# A Nanobody on a Helical Face of a Tyrosine Recombinase

## How the starting design sits

What is the target? It is a tyrosine recombinase from Enterobacterales, a member of an enzyme family that cuts and rejoins DNA; the chain shown may be one domain of it.

Target sequence: MPNRRYLTESEVHRLLVAAKQGRNPERDCCLIWMCYIHGCRVSEISHWRLSDVDFASECIYIHRLKNGFSTIHPLYPIEKEVLFSWIAKRSSYKNAESDWVFLSRNGNRISRQVMTPTY

What is the binder? It is a nanobody, a single antibody domain that reaches its target mainly through three loops, CDR1, CDR2 and CDR3. Residues in both chains are numbered sequentially along the sequences shown.

Starting design: QVQLVESGGGSVQPGESLRLSCQASGRNAFHYLMAWYRQAPGKQRELVARIILGIFEFYGDSAWGRFTISRDNTRNTVYLQMTSLNVEDTAVYYCNGQALKDSNAHKIETYWGRGTQVTVSS

Folding the sequences together gives this model.
């Protein structure tokens, strides 16, 4: 994605307000926050796996789709709480035994179109 | 330069309700984590309730089932609705907020309000 820019604080705030009123507020708020904090594209974060999250070591293994390299990122206290709260709600989604962190209502890995507008 | 201002405290009788408000002001005012703490005379400050991203709620043991935290992101205000108050709820209630100062470094800055007194007595 040439000319990609990271979300600003004001953009994050507006996205969170909109997501809170949507059909999947916990999922989408968690997604927006993680994209902001880690500087990730939605297409990257949609591939996060539960097996890549290590709450005990307070880190997540992030796979970069564009260049294929993977990195270990710290999980800050707010991120742990948000992610844990989403995962608790996630148990009510279809196919909750899936390893994908972010699920659609149909139990599939979420698509990059979950968050419009564009990043 | 973030300022937190609590309001809504006062004196009530056991069994009554109060609603506390905390308004955040200033640039980068608290979008991410807001909380209520309380401190009774002679006791340590304790968590009452926390709300993250305006939607994820967590309650301390003393508040669970009786208090509700909520946030109006458009007014940058967090509320604590307290019901079924008893004498043990008498305390100064403090608003607390956490914001990112530098997203690239993930530096977190913590802010406290001055507190608002809640007194429950007959």
């Amino acid at each position: 994605m040439p000319n990609r820019r990271y979300l600003t604080e004001s953009e994050v705030h507006r996205l969170l307000v909109a997501a809170k009123q949507g059909r999947n507020p916990e999922r989408d708020c968690c997604l927006i926050w993680m994209c902001y904090i880690h500087g990730c594209r939605v297409s990257e974060i949609s591939h996060w796996r539960l097996s890549d999250v290590d709450f005990a070591s307070e880190c997540i293994y992030i796979h970069r789709l564009k260049n294929g390299f993977s990195t270990i990122h710290p999980l800050y206290p707010i991120e742990k709480e948000v992610l844990f709260s989403w995962i608790a709600k996630r148990s009510s989604y279809k196919n909750a035994e899936s390893d994908w962190v972010f699920l659609s209502r149909n139990g599939n890995r979420i698509s990059r179109q979950v968050m419009t507008p564009t990043y | 330069q973030v300022q937190l201002v609590e309001s809504g405290g006062g004196s009530v009788q056991p069994g009554e309700s109060l609603r506390l408000s905390c308004q955040a002001s200033g640039r980068n005012a608290f979008h991410y984590l807001m909380a209520w703490y309380r401190q009774a005379p002679g006791k340590q400050r304790e968590l009452v309730a926390r709300i993250i991203l305006g939607i994820f709620e967590f309650y301390g043991d003393s508040a669970w089932g009786r208090f509700t935290i909520s946030r109006d992101n458009t007014r940058n205000t967090v509320y604590l609705q307290m019901t079924s108050l008893n004498v043990e709820d008498t305390a100064v209630y403090y608003c607390n907020g956490q914001a990112l100062k530098d997203s690239n470094a993930h530096k977190i800055e913590t802010y406290w309000g001055r507190g608002t007194q809640v007194t429950v007595s007959s």

How far can these answers be trusted? Every structure and every effect on binding described here is computed, not measured, so whether any of these designs really binds is unknown.

Where does the starting design touch the target? It lies mostly against helices. In CDR2, binder residues I52, L53, I55 and F56 cover a largely greasy surface that includes target residues C29, W33, I78 and V82. Binder R50 forms a salt bridge with target E81, while the backbones of G54 and R71 hydrogen-bond to target K20. From CDR1, Y32 meets target W33 and L33 meets target I78. From CDR3, L100 sits against target W33, Y36 and I37, and H106 packs against and hydrogen-bonds to target Y76.

## The greasy centre, from CDR1 to CDR3

Real talk: is a candidate with Y to N at position 32 and L to N at position 53 bad news for binding? In the starting design, Y32 packs against target W33, and L53 sits among target C29, W33 and V82.

Prediction: yes, binding suffers, and the starting design stays the best design so far. The model finds no placement it trusts for this candidate, so its new contacts can't be read. A likely reason is that asparagine is polar and smaller than either residue it replaces, which suits this greasy patch poorly. The swaps come together, so neither can be blamed alone.

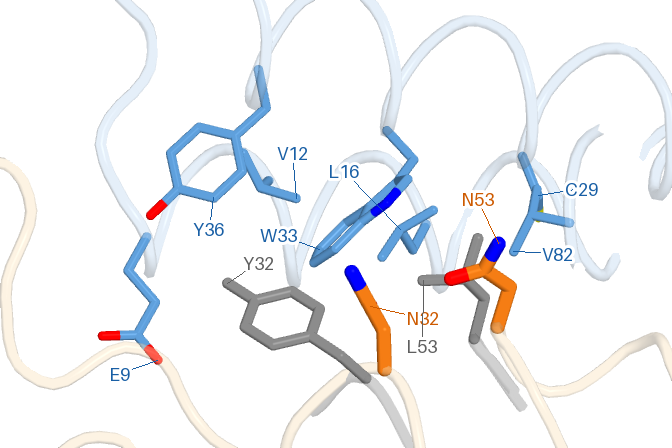
Y32N and L53N laid onto the earlier design's pose, with old side chains gray, new ones orange, and target residues E9, V12, L16, C29, W33, Y36 and V82 blue. Throughout, dashed lines are the polar contacts of just the one model drawn; some don't hold up in repeat predictions, and the text doesn't count them.

Should F to T at position 56, paired with L to A at position 100, be avoided? F56 in CDR2 packs against target E26, V82 and S85. L100 in CDR3 fills a spot beside target W33, Y36 and I37.

Prediction: yes, binding drops, and the starting design is kept. Again the pose is too uncertain to show what the new residues touch. Both swaps trim a large hydrophobic side chain to a small one, which probably costs packing, though the pair can't be split.

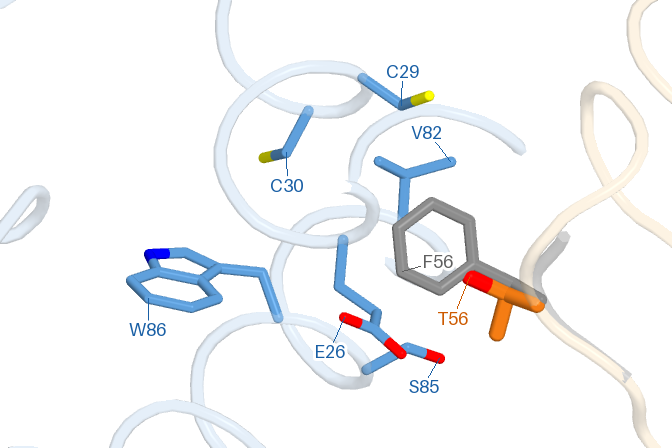
F56T laid onto the earlier design's pose, near target residues E26, C29, C30, V82, S85 and W86.

Weaker or stronger: the binder with I to S at position 52 and H to V at position 106? I52 in CDR2 rests on target I78, E81 and V82. H106 in CDR3 packs against target Y76 and hydrogen-bonds to it.

Prediction: weaker, so the starting design remains the best design so far. No reliable pose emerges. Serine offers little greasy surface, and valine's side chain can't hydrogen-bond as histidine's can; either change could contribute to the loss.

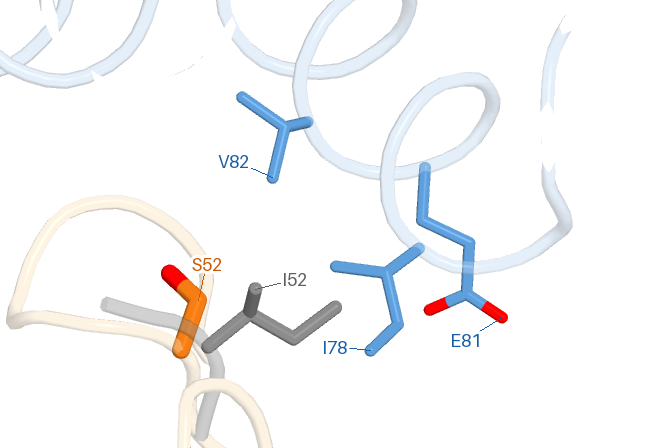
I52S laid onto the earlier design's pose, near target residues I78, E81 and V82.

## The CDR1 edge and the CDR2 face

Real talk: is H to L at position 31 bad news for binding? H31 lies in CDR1, next to Y32, and has no steady contact with the target.

Prediction: no, it's good news, and by a large margin. This candidate becomes the best design so far, and L31 is carried forward. L31 itself makes no steady contact either. Nearby, Y32 now also packs against target I78, while I52 loses its contact with target V82. Those small shifts don't account for so large a gain, so the cause stays open.

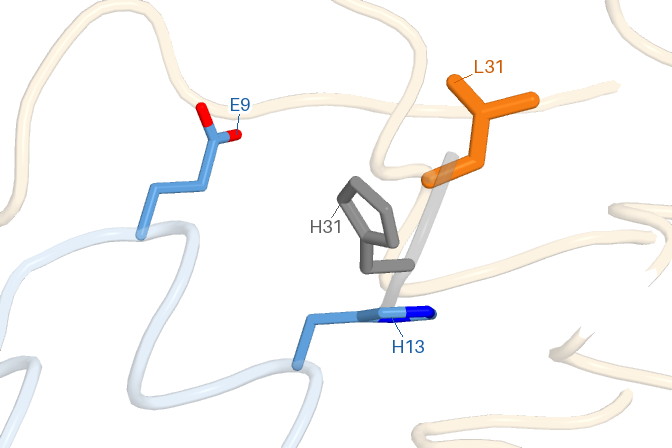
H31L, shown with target residues E9 and H13.

Should F to L at position 56 be avoided? With L31 in place, F56 packs against target E26, C29, V82 and S85.

Prediction: yes, binding drops sharply, and F56 stays. L56 still reaches target C29, V82 and S85 but loses E26, and neighboring I55 loses E26 as well. Leucine is hydrophobic too, but it is smaller and lacks an aromatic ring, so it probably covers this surface less fully. This swap stands alone, so the predicted loss belongs to it.

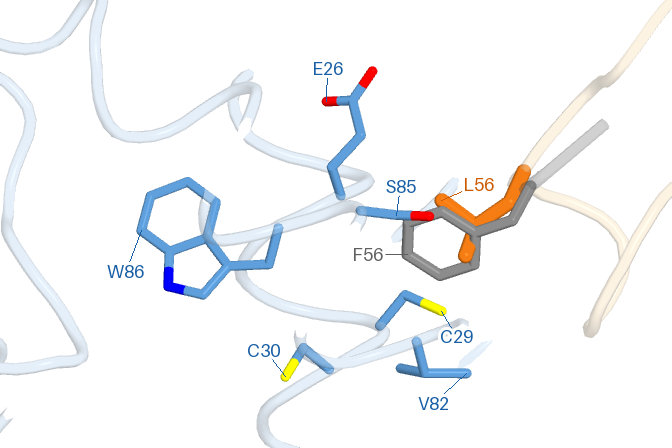
F56L, shown with target residues E26, C29, C30, V82, S85 and W86.

Weaker or stronger: the binder with I to T at position 52 and A to G at position 105? I52 now packs against target I78 and E81, and A105 in CDR3 only grazes target I37.

Prediction: much weaker, and the best design so far is unchanged. The candidate has no dependable pose to read. Threonine is more polar than isoleucine, a likely handicap beside target I78, but the glycine swap came along with it and may matter too.

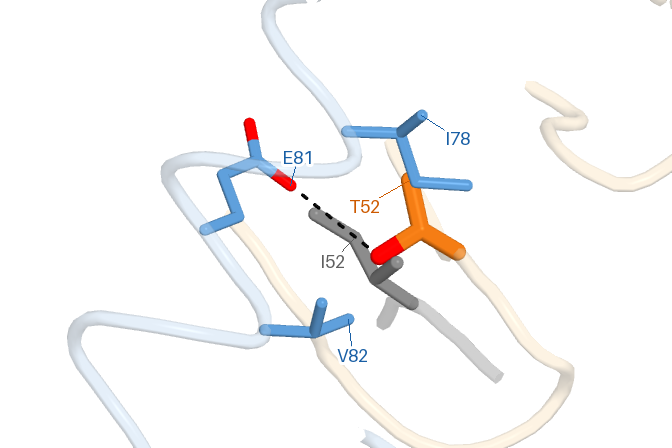
I52T, shown with target residues I78, E81 and V82.

Real talk: is I to R at position 55 bad news for binding? I55 sits in CDR2 and packs against target P25, E26 and C29.

Prediction: yes, binding suffers badly, and I55 is kept. The model doesn't settle on a pose, so any contact R55 makes is unknown. Arginine is long and charged; although target E26 is nearby and oppositely charged, that attraction apparently doesn't repay the loss of a compact greasy side chain.

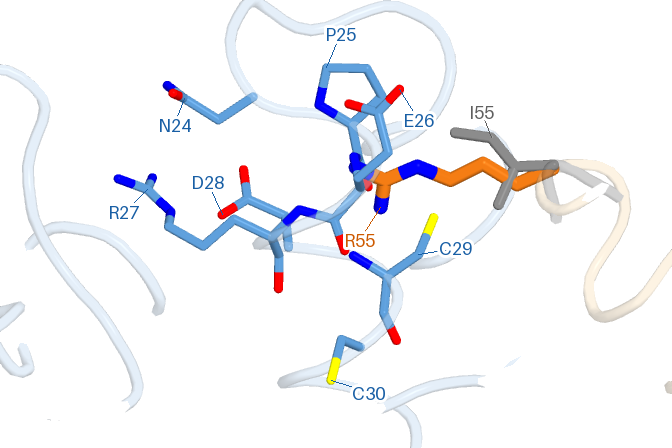
I55R laid onto the earlier design's pose, near target residues N24, P25, E26, R27, D28, C29 and C30.

## Tyrosine 32 and its neighbors

Should Y to F at position 32, together with L to P at position 33, be avoided? Y32 packs against target W33 and I78, while L33 has only slight contact with target I78.

Prediction: yes, binding drops steeply, and the best design so far stands. The new contacts are unclear because the pose isn't trustworthy. Phenylalanine keeps the aromatic ring, whereas proline restricts the backbone, so the proline is a reasonable suspect, but this pair can't prove it.

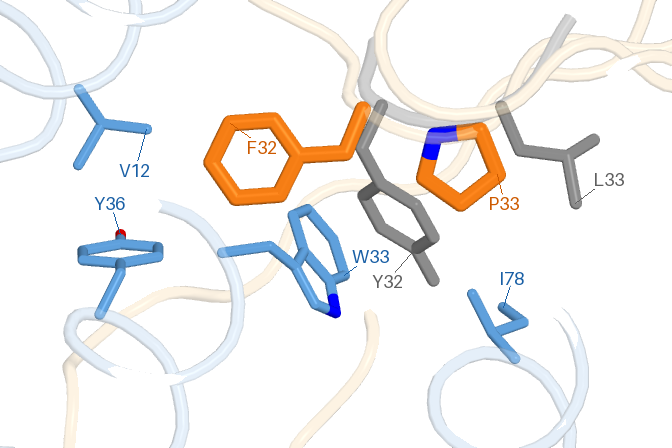
Y32F and L33P, shown with target residues V12, W33, Y36 and I78.

Weaker or stronger: the binder with Y to F at position 32 and I to M at position 55? Y32 touches target W33 and I78; I55 touches target P25, E26 and C29.

Prediction: weaker, so neither swap is carried forward. Yet this pose is readable, and both new residues keep every one of those neighbors. The contacts therefore don't explain the loss, and the pair doesn't show which swap causes it.

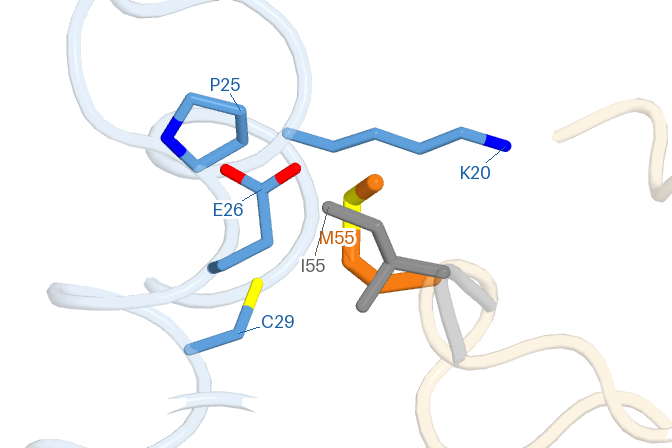
I55M, shown with target residues K20, P25, E26 and C29.

Real talk: is Y to E at position 32 bad news for binding? The tyrosine still packs against target W33 and I78.

Prediction: yes, binding falls heavily, and Y32 stays. No confident placement is found. Glutamate swaps an aromatic ring for a negative charge, which probably sits poorly beside the hydrophobic side chains of W33 and I78. Here the swap is tested alone, so the predicted loss is its own.

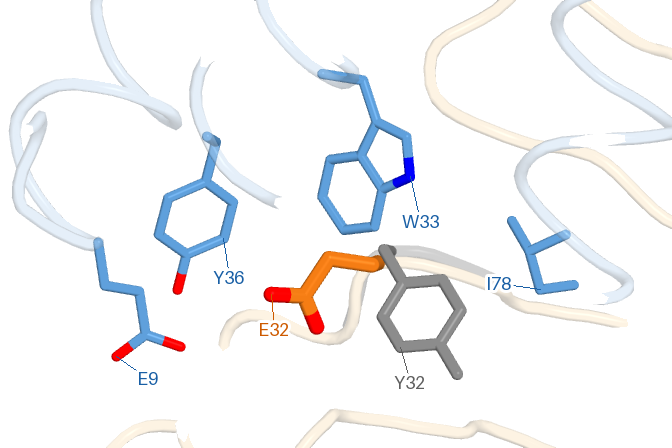
Y32E laid onto the earlier design's pose, near target residues E9, W33, Y36 and I78.

## The CDR2 tip and the flanks

Should A to S at position 29, paired with G to L at position 54, be avoided? A29 in CDR1 has no steady target contact. G54 in CDR2 offers only its backbone, which hydrogen-bonds to target K20.

Prediction: no, this candidate improves binding. It becomes the best design so far, and both S29 and L54 are carried forward. L54 keeps the backbone hydrogen bond to target K20 and adds packing against L16 and V17, while S29 just brushes target E9. Elsewhere, the backbones of binder F30 and N73 gain hydrogen bonds to target E9 and H13 respectively, and N73 also packs against K20. Leucine's greasy side chain, where glycine has none, probably helps, but the swaps aren't separated.

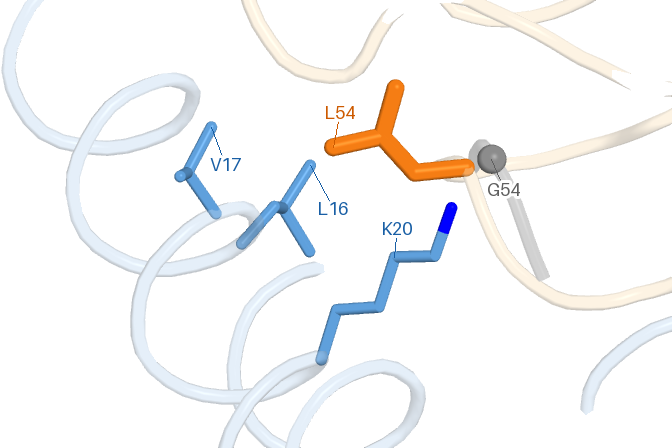
G54L, shown with target residues L16, V17 and K20.

Weaker or stronger: the binder with R to Q at position 50 and H to D at position 106? R50 in CDR2 holds a salt bridge with target E81. H106 in CDR3 packs against target I37 and Y76, and its side chain hydrogen-bonds to the backbone of I37.

Prediction: far weaker, and the best design so far is kept. The pose is too unsure to give new contacts. Glutamine has no charge to pair with target E81, so losing the salt bridge is a plausible cause, but the aspartate may share the blame.

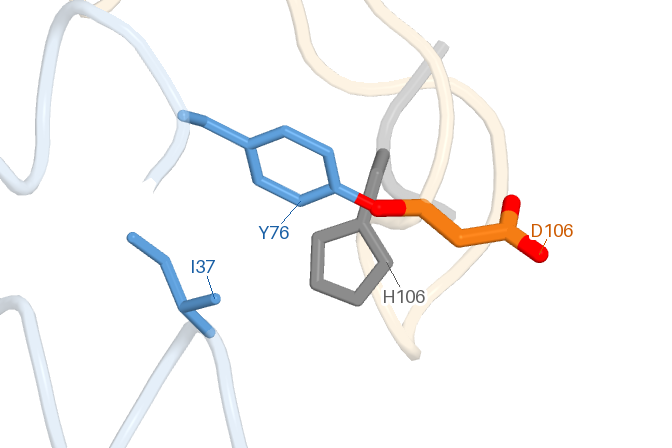
H106D, shown with target residues I37 and Y76.

Real talk: are Y to W at position 32 and I to L at position 55 bad news for binding? Y32 packs against target W33 and I78, and I55 now packs against target P25 and C29.

Prediction: yes, binding suffers greatly, and both original residues stay. What the new side chains touch can't be told from so uncertain a pose. Tryptophan is bulkier than tyrosine and may not fit, while leucine differs from isoleucine only in shape; the pair leaves their shares unknown.

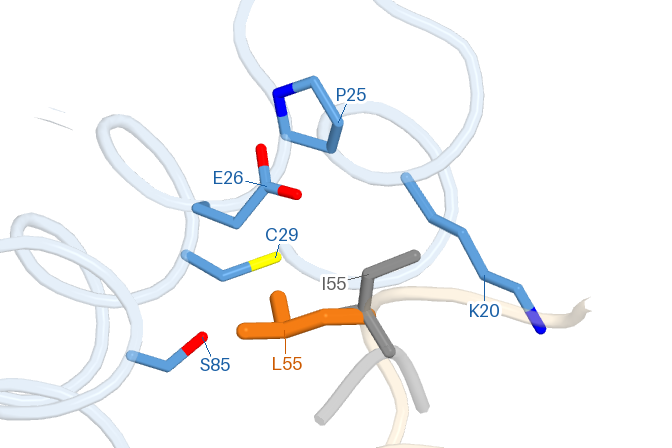
I55L, shown with target residues K20, P25, E26, C29 and S85.

## CDR2 meets CDR3

Should I to V at position 55, together with S to P at position 103, be avoided? I55 packs against target P25 and C29, and S103 in CDR3 packs against target Y36.

Prediction: no, binding improves. The candidate becomes the best design so far, with V55 and P103 carried forward. V55 keeps target C29 and trades P25 for K20; P103 keeps Y36 and adds I37. Binder L53 also gains packing on target C29, and L100 on I37. A slightly smaller greasy residue at 55 and a less polar one at 103 seem to suit their surroundings, though the credit can't be divided.

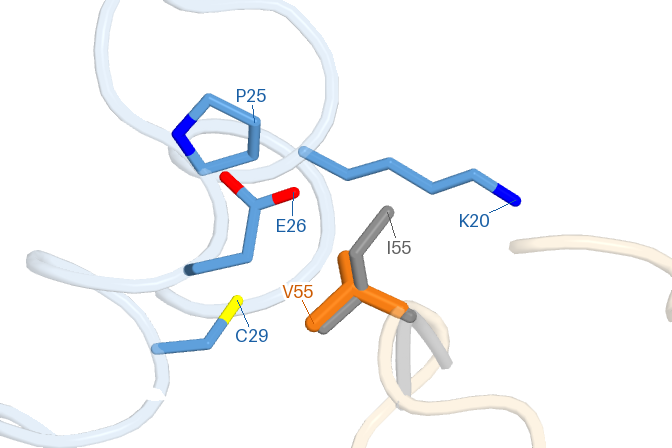
I55V, shown with target residues K20, P25, E26 and C29.

Weaker or stronger: the binder with P to W at position 103? P103 packs against target Y36 and I37.

Prediction: weaker, so P103 stays. W103 holds on to target Y36 and reaches Y6 and T8, but gives up I37, and binder L100 loses I37 too. H106 gains a hydrogen bond to target Y76. The larger ring finds new neighbors, yet they seem not to make up for what is lost around I37.

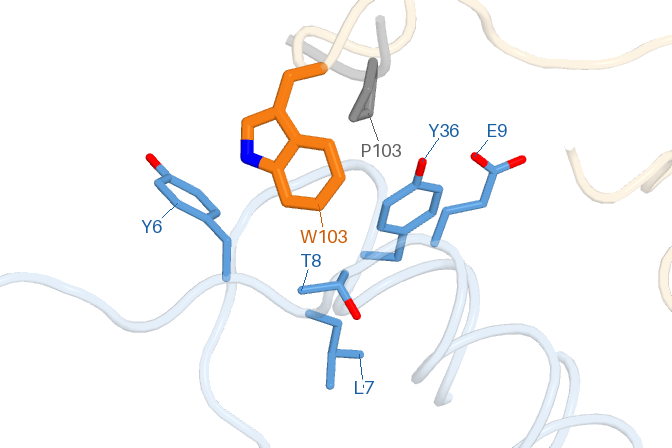
P103W, with the old binder laid onto the new pose, near target residues Y6, L7, T8, E9 and Y36.

## What this target wants from a binder

Which design comes out best? It is the one carrying L31, S29, L54, V55 and P103, with predicted binding far better than the starting design's.

Final design: QVQLVESGGGSVQPGESLRLSCQASGRNSFLYLMAWYRQAPGKQRELVARIILLVFEFYGDSAWGRFTISRDNTRNTVYLQMTSLNVEDTAVYYCNGQALKDPNAHKIETYWGRGTQVTVSS

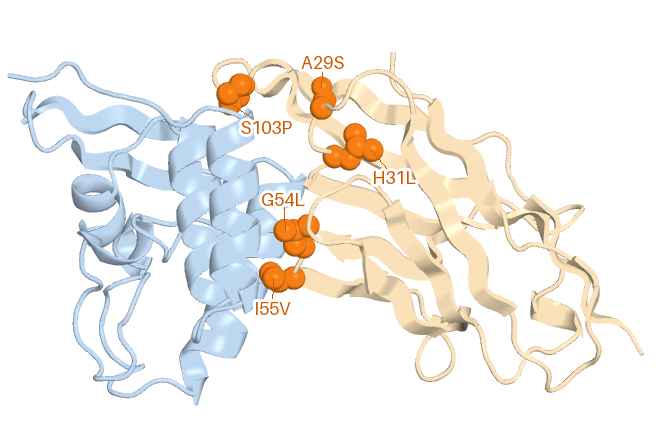
The whole final complex, with the target pale blue, the binder pale orange, and side chains that differ from the start as orange spheres.

What carries the interface? Mostly hydrophobic side chains in CDR2, helped by CDR1 and CDR3. The predictions favor phenylalanine at 56, where leucine alone costs a great deal. At 55 they favor a compact greasy residue: arginine alone does badly, and valine appears in the best design, though it arrived with P103. Isoleucine at 52 and leucine at 53 and 100 are also favored over smaller or more polar residues, but only from paired swaps. Leucine at 54 adds packing on target L16 and V17, with its share of the gain unproven.

What about the rest? Tyrosine is favored at 32: glutamate alone is strongly disfavored, and no paired replacement there helps. Leucine at 31 brings a large predicted gain that its contacts don't explain. Keeping arginine at 50, opposite target E81, and histidine at 106, near Y76, looks sensible, though neither was tested alone. At 103, proline is favored over tryptophan.

What should be avoided? The predictions warn against charge at 32 or 55, against trimming the large residue at 56, and against assuming that more bulk, as with tryptophan at 103, means better binding.